A nanobody against an archaeal DUF1801 protein

The target was a DUF1801 domain-containing protein from a Nanoarchaeales archaeon, possibly a single domain of it.

Target sequence: MKHTKFENLDVKREYYKFPKKMQTKMLELREIIFEVANNNKNIGKISETLKWGEPTYQANQSKTGSPIKINYKQEMGTNFSMYVMSSTDLIETFKKNYPKTFYYTGTREVIINSNKKIPRKEIYHCIELALTYKFKETSKKKK

Its site comprised a helical stretch (Q74, E75, M76), strand residues (N79, Y103 to T105, E109, I111, N113) and loop residues (G77, T78, G106, N115, K116). The binder was a 112-residue nanobody, numbered sequentially rather than by an antibody scheme.

Starting nanobody: EVQLVESGGGLVQAGGSLRLSCVASGIDVRNSLLAWYRQPPGNERDWVATIDPFGTSYADSVKGRFTVSRDNAKNTLYLQMNSLEPEDTATYYCWDYKNKIWGQGTLVTVSS

Modelled complex:
Amino acid sequence: MKHTKFENLDVKREYYKFPKKMQTKMLELREIIFEVANNNKNIGKISETLKWGEPTYQANQSKTGSPIKINYKQEMGTNFSMYVMSSTDLIETFKKNYPKTFYYTGTREVIINSNKKIPRKEIYHCIELALTYKFKETSKKKK
Amino acid sequence: EVQLVESGGGLVQAGGSLRLSCVASGIDVRNSLLAWYRQPPGNERDWVATIDPFGTSYADSVKGRFTVSRDNAKNTLYLQMNSLEPEDTATYYCWDYKNKIWGQGTLVTVSS
Repeated sequence: MKHTKFENLDVKREYYKFPKKMQTKMLELREIIFEVANNNKNIGKISETLKWGEPTYQANQSKTGSPIKINYKQEMGTNFSMYVMSSTDLIETFKKNYPKTFYYTGTREVIINSNKKIPRKEIYHCIELALTYKFKETSKKKK
Repeated sequence: EVQLVESGGGLVQAGGSLRLSCVASGIDVRNSLLAWYRQPPGNERDWVATIDPFGTSYADSVKGRFTVSRDNAKNTLYLQMNSLEPEDTATYYCWDYKNKIWGQGTLVTVSS
């Protein structure tokens, strides 16, 4: 599988700490994030960093869009997660569009099972919605 | 209201077996992401096993000895513990990931 080069080596090291089965699926999700950004001029270049040790993806220099985080924890078993900002209504939007495709918890988490094929069309749309999210006037200068 | 109630703990000799139960209310165990944790005396809670609609997963320390399962008709999660060792002595808890709810726990003591 072809991978977008890691410009942030700390993020690369974090991905390679995950169990191999998770690593493969989590890297696949990472590639879809870059694909969404490459295909949508309103998103621009993706910034890839660690936030609290977690791979985090944000539209570069944009004041719009939710960051996306990807993470795995041992208690999730065969599942890993994509996170969006809790201050958005994105999870409710995802549930409305794809009520049976993913497992959702709280206001920020989409749970993805590593034993299943990633539903590419559905996750692509969710990522695009997150990265193009328009905050209401209550979002101000500080993040 | 979501509640989880563990039972089945007790004193067992090393090499023995024990089955723990976690009766759920307010959720449907068939469609839930549920886990067993354990807290050895004087230590933090450690993850033991996870079950969801798609499969199960186990901590390395219990793999091959413990089996998590569910009975959808009784809305109950089980932990079958075989080949018990003194290191398995702990209070065992069930956990509902979605609602962030713990049960009250059931004590397992494994004597040598």

All structures and binding effects described here were predicted by computer, not measured in a laboratory. At the start, the nanobody's CDR1 residue L33 rested against target Y103, and framework W47 against target Q74 and E75. CDR2 reached from target E75 to K116, while CDR3 residue Y97 lay over target M76, E109 and I111. Each variant was built on the baseline, the best design up to that point, and compared with it.

Variant 1. T50N/S57K reduced predicted binding. In the baseline, CDR2 residue T50 hydrogen-bonded to the backbone of target E75, and S57 sat against target G77. The variant could not be placed reliably on the target, so its contacts were unknown. Larger side chains may fit poorly so close to the target backbone, but either mutation could have been responsible.

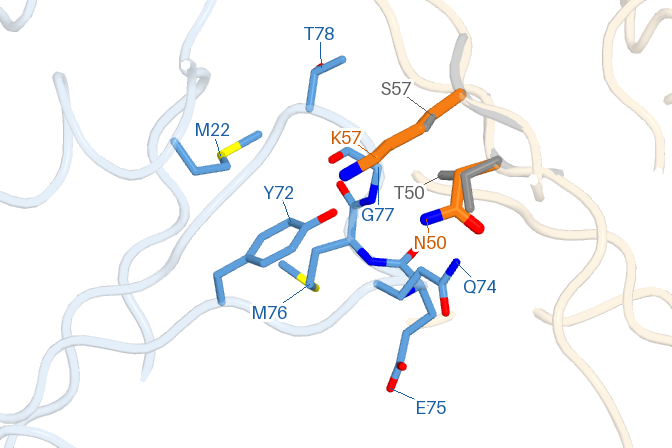
T50N/S57K laid onto the baseline pose near target E75, M76 and G77, with old side chains gray, new ones orange and target residues blue. Throughout, dashed lines are the polar contacts of just the one model drawn; some don't hold up in repeat predictions, and the text doesn't count them.

Variant 2. D52H/F54Y, both in CDR2, ranked worse. D52 had formed a hydrogen bond with target N79, and F54 had leaned against target N113 and K116. No trustworthy binding arrangement emerged. Histidine lacks aspartate's negative charge and is bulkier, which might have disturbed the bond to N79, although the effects of the two mutations could not be separated.

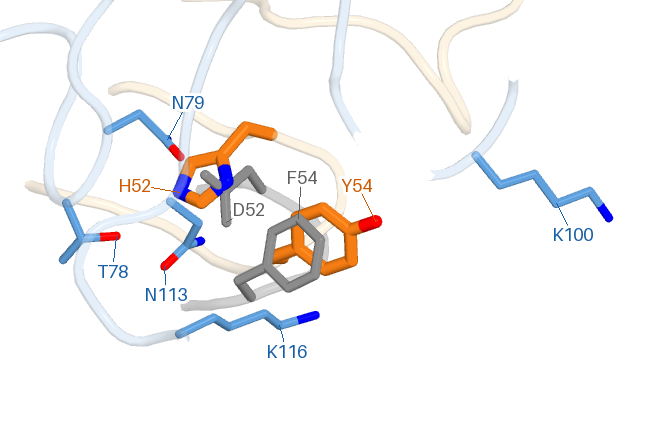
D52H/F54Y with target T78, N79, N113 and K116.

Variant 3. N31W/S32D was predicted to impair binding. Both original CDR1 residues only grazed target Y103, and the variant had no dependable pose. Such light contacts did not explain the loss, though a large ring and a new charge might have altered the loop's shape.

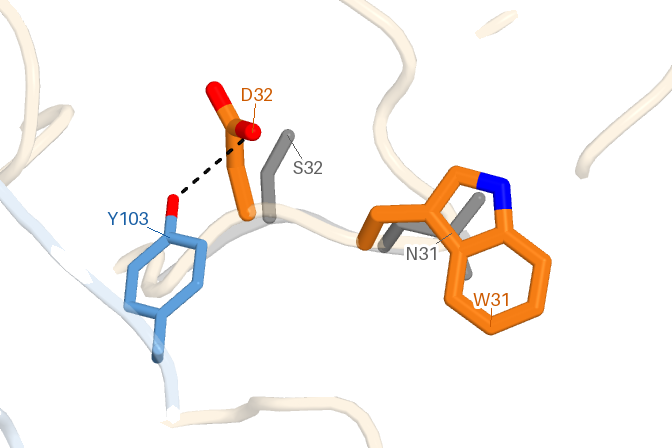
N31W/S32D beside target Y103.

Variant 4. F54E/S57Y underperformed in silico. It removed the CDR2 ring that lay against target N113 and K116, and put a bulky one where serine had met target G77. Glutamate might in principle pair with K116, but the complex was too uncertain to show this. The baseline remained the starting design.

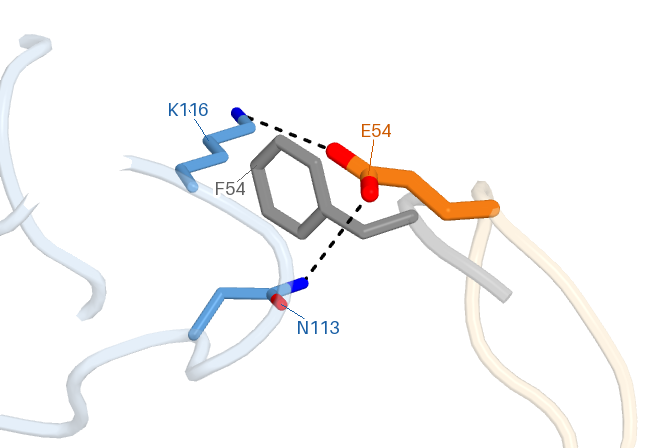
F54E with target N113 and K116.

Variant 5. F54Y/K98P gave a large predicted gain. Y54 kept the ring contacts with target N113 and K116 and added a hydrogen bond from its backbone to target N115. In CDR3, K98 had only brushed target Y103, Y104 and T105, whereas P98 settled against Y103. Proline restricts the backbone and offers a nonpolar surface to an aromatic ring, so it may have steadied the loop. Elsewhere, nanobody T50 gained contact with target G77, D52 bonded to target N113, and K100 met target T105. Neither mutation was tested alone, but tyrosine was evidently acceptable at 54, casting suspicion on D52H in variant 2. Both mutations entered the baseline.

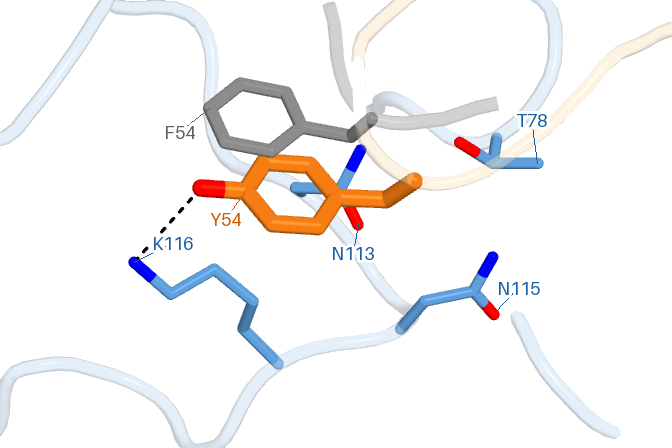
F54Y with target T78, N113, N115 and K116.

Variant 6. With Y54A, predicted binding fell sharply. Alanine removed the ring that had covered target N113 and K116, and no credible pose remained. It could in principle still have made the backbone bond to target N115, so this single mutation pointed to the side chain as the important part. The result agreed with the loss seen when glutamate occupied this position.

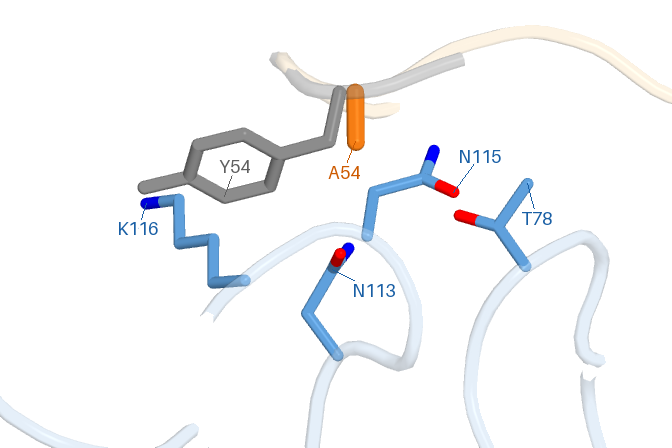
Y54A with target T78, N113, N115 and K116.

Variant 7. G55T improved predicted binding. This CDR2 glycine had scarcely reached target T78 and N115. Threonine hydrogen-bonded to both and also nestled against N115, suggesting that a small hydroxyl-bearing side chain suited this polar spot. Nanobody L33 picked up contact with target N79, while the bond from D52 to target T78 and that from the Y54 backbone to target N115 disappeared. The exchange was favorable overall, and T55 was carried forward.

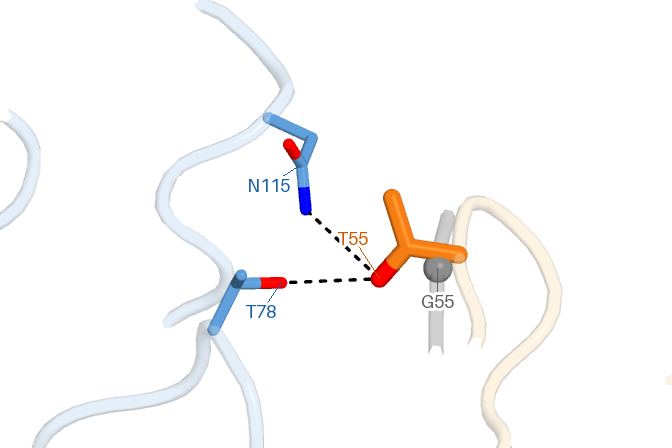
G55T with target T78 and N115.

Variant 8. L33F/K100F ranked far worse. L33 had touched target N79, Y103 and I111, whereas F33 kept N79 and reached M76 but left the other two. In CDR3, F100 retained little of lysine's contact with target T105. CDR2 also rearranged: D52 exchanged target N113 for T78, and T55 replaced T50 and S57 against target G77. The added bulk may have shifted the nanobody at a cost that the new contacts did not repay.

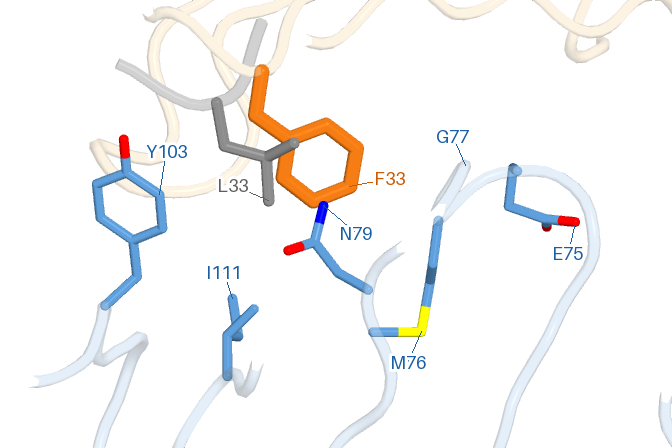
L33F among target M76, N79, Y103 and I111.

Variant 9. T56I/Y97K outperformed the baseline in silico. Y97 had lain against target M76, E109 and I111, with a hydrogen bond to E109. K97 kept M76 and I111, formed a salt bridge with E109, and added contact with target T105, including a backbone hydrogen bond. Lysine seemed well matched here, with a hydrocarbon stem for the nonpolar residues and a positive tip for the glutamate. Nanobody L33 lost its contact with target N79. CDR2 position 56 had no lasting target contact before or after, making Y97K the likelier cause, though it was not isolated. Both mutations were kept.

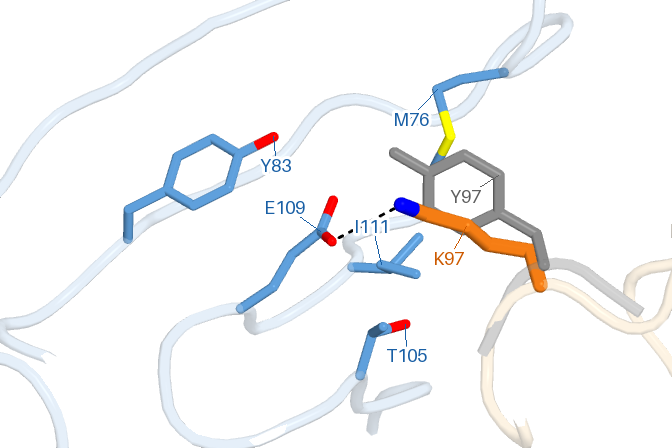
Y97K with target M76, T105, E109 and I111.

Variant 10. L33F/K97R produced a large predicted loss. This time F33 preserved leucine's contacts with target Y103 and I111. R97 retained M76, I111 and the E109 salt bridge and bonded to target S81, but let go of T105. Nanobody P53 and Y54 gained contact with target Y103, and Y54 with N79. Meanwhile, N31 lost its backbone bond to target Y103, T50 left target G77, and D52 lost its bond to target N113. Keeping the charge pair was not enough, although arginine could not be blamed alone, since L33F had also featured in an earlier loss.

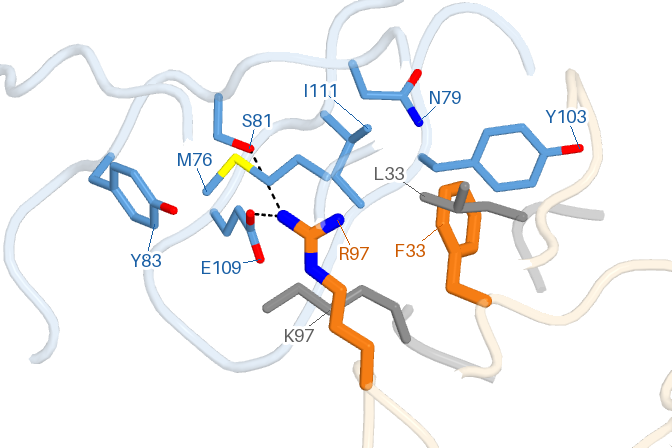
L33F/K97R with target M76, S81, Y103, E109 and I111.

Variant 11. N31R/P98L was predicted to impair binding severely. R31 lost the backbone hydrogen bond that N31 made with target Y103. L98 stayed against Y103 and added a backbone bond to target T105, while nanobody P53 and T55 gained contact with target Y103 and T78, respectively. However, T50 parted from target G77, and both D52 and Y54 lost their interactions with target N113. Changes in CDR1 and CDR3 thus appeared to unsettle CDR2, as in variants 8 and 10.

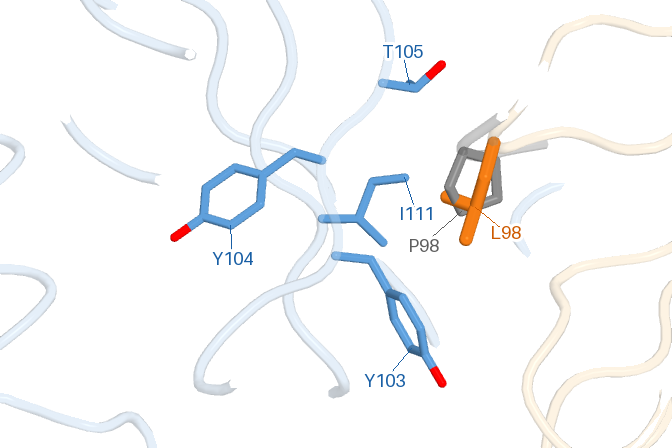
P98L with target Y103, Y104, T105 and I111.

Variant 12. T50I alone greatly reduced predicted binding. Threonine had hydrogen-bonded to the backbone of target E75 and sat against G77, and the variant could not be positioned with confidence. Isoleucine is similarly branched, but larger and without a hydroxyl. Since the polar asparagine of variant 1 had also accompanied a loss, the position probably needed threonine's compact shape as well as its hydrogen bond.

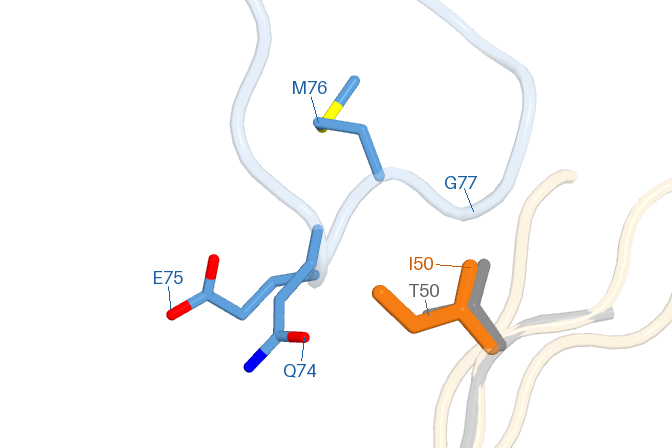
T50I laid onto the baseline pose beside target Q74, E75, M76 and G77.

Variant 13. P53V/T55L underperformed by a wide margin in silico. In CDR2, P53 had been only marginally in contact with target Y103, while T55 bonded to target T78. No reliable complex was obtained. Leucine's side chain could not make that bond, and removing proline may have loosened the loop, so either mutation offered a plausible cause.

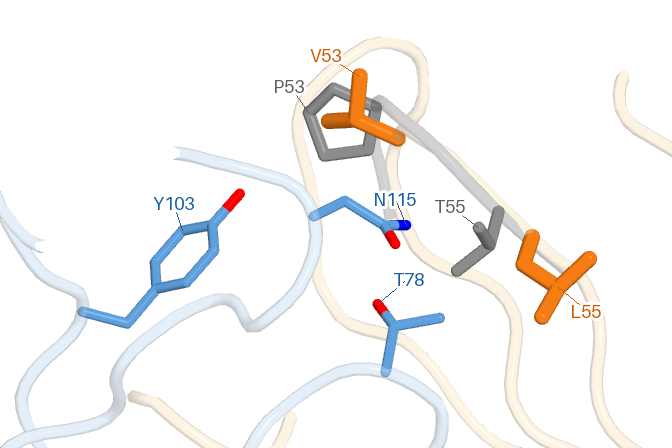
P53V/T55L with target T78, Y103 and N115.

Variant 14. For L33P/P53V, the predicted loss was large, and again the pose was uncertain. Proline would shorten the side chain that had reached target Y103 and I111, and could distort the nanobody's backbone. P53V recurred from the previous variant, consistent with a structural role for that proline without proving one.

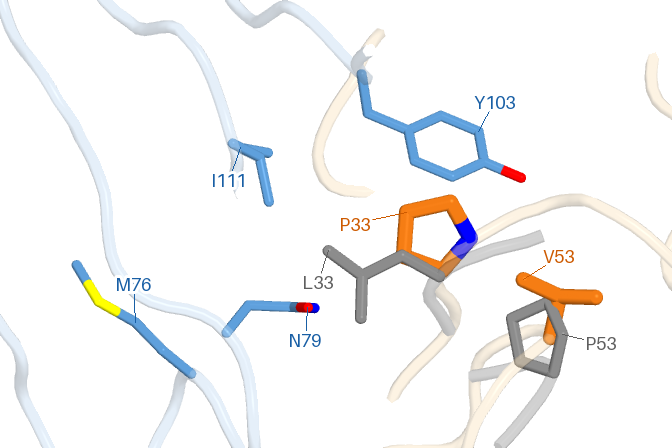
L33P/P53V with target M76, N79, Y103 and I111.

Variant 15. S57T left predicted binding essentially unchanged. Serine by now only skimmed target G77 and T78, while threonine made firmer contact with G77. An extra methyl group appeared to be tolerated without offering a clear benefit, and the baseline kept S57.

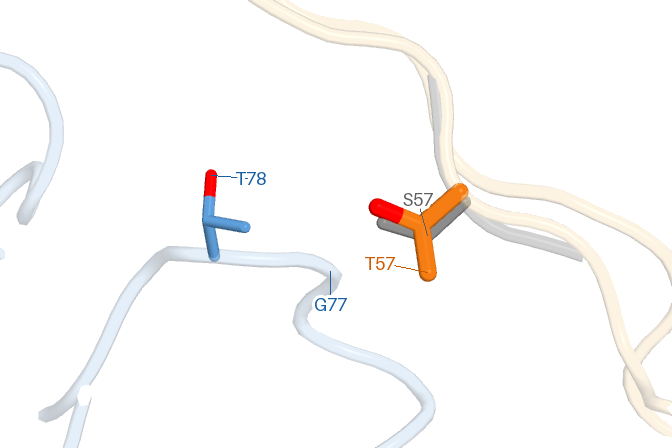
S57T beside target G77 and T78.

Variant 16. L33I/P53R ranked much worse. I33 touched target Y103 and I111 as leucine had, and R53, like proline, hardly engaged Y103. The only contact lost was between nanobody K97 and target M76, which did not readily explain so large a drop. A change in loop shape was possible.

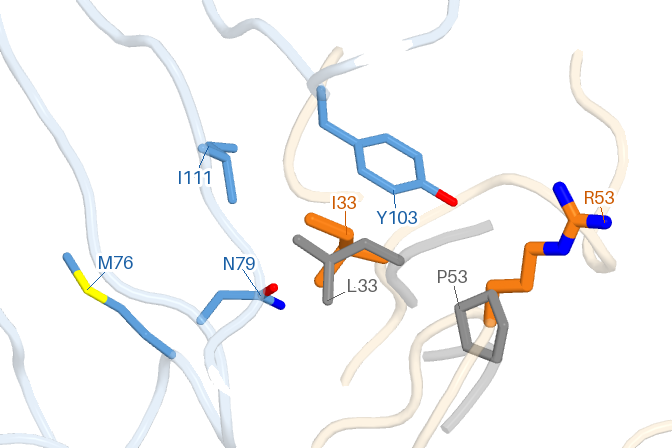
L33I/P53R with target M76, N79, Y103 and I111.

The best design overall was variant 9, carrying F54Y/G55T/T56I/Y97K/K98P. It ranked far better than the starting nanobody, and its interface was predicted with confidence.

Final nanobody: EVQLVESGGGLVQAGGSLRLSCVASGIDVRNSLLAWYRQPPGNERDWVATIDPYTISYADSVKGRFTVSRDNAKNTLYLQMNSLEPEDTATYYCWDKPNKIWGQGTLVTVSS

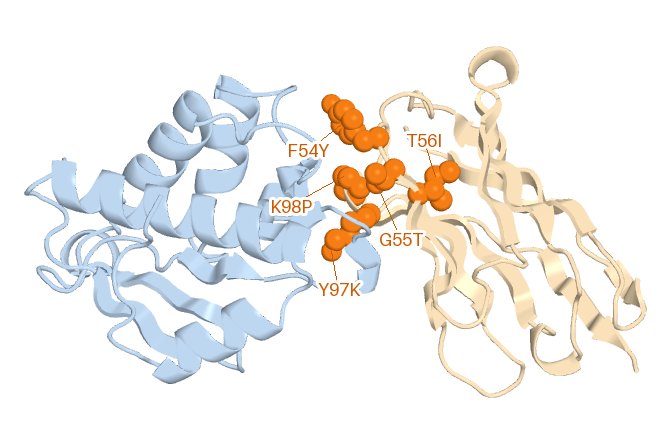
The whole final complex, with the target pale blue, the nanobody pale orange and the side chains that differ from the start as orange spheres.

Against this target, the predictions favored a CDR2 with small polar side chains around an aromatic ring: T50 for the target's E75 backbone and G77, D52 for target N79 and N113, T55 for target T78, and Y54 across target N113, N115 and K116. Single mutations gave the clearest support to positions 50, 54 and 55. In CDR3, the favored residues were K97, spanning target M76, T105 and I111 to pair with E109, and P98 against target Y103, with K100 beside target T105. The N31 backbone bond to target Y103, L33 against target Y103 and I111, and W47 against target Q74 and E75 completed the interface.

The predictions argued against removing the ring at 54 or the hydroxyl at 50. On the weaker evidence of paired mutations, they also discouraged replacing L33, D52 or P53, putting leucine at 55, or going much beyond serine or threonine in size at 57. New contacts did not guarantee a predicted gain, and the variants that gave up the bond between nanobody D52 and target N113 all ranked far worse.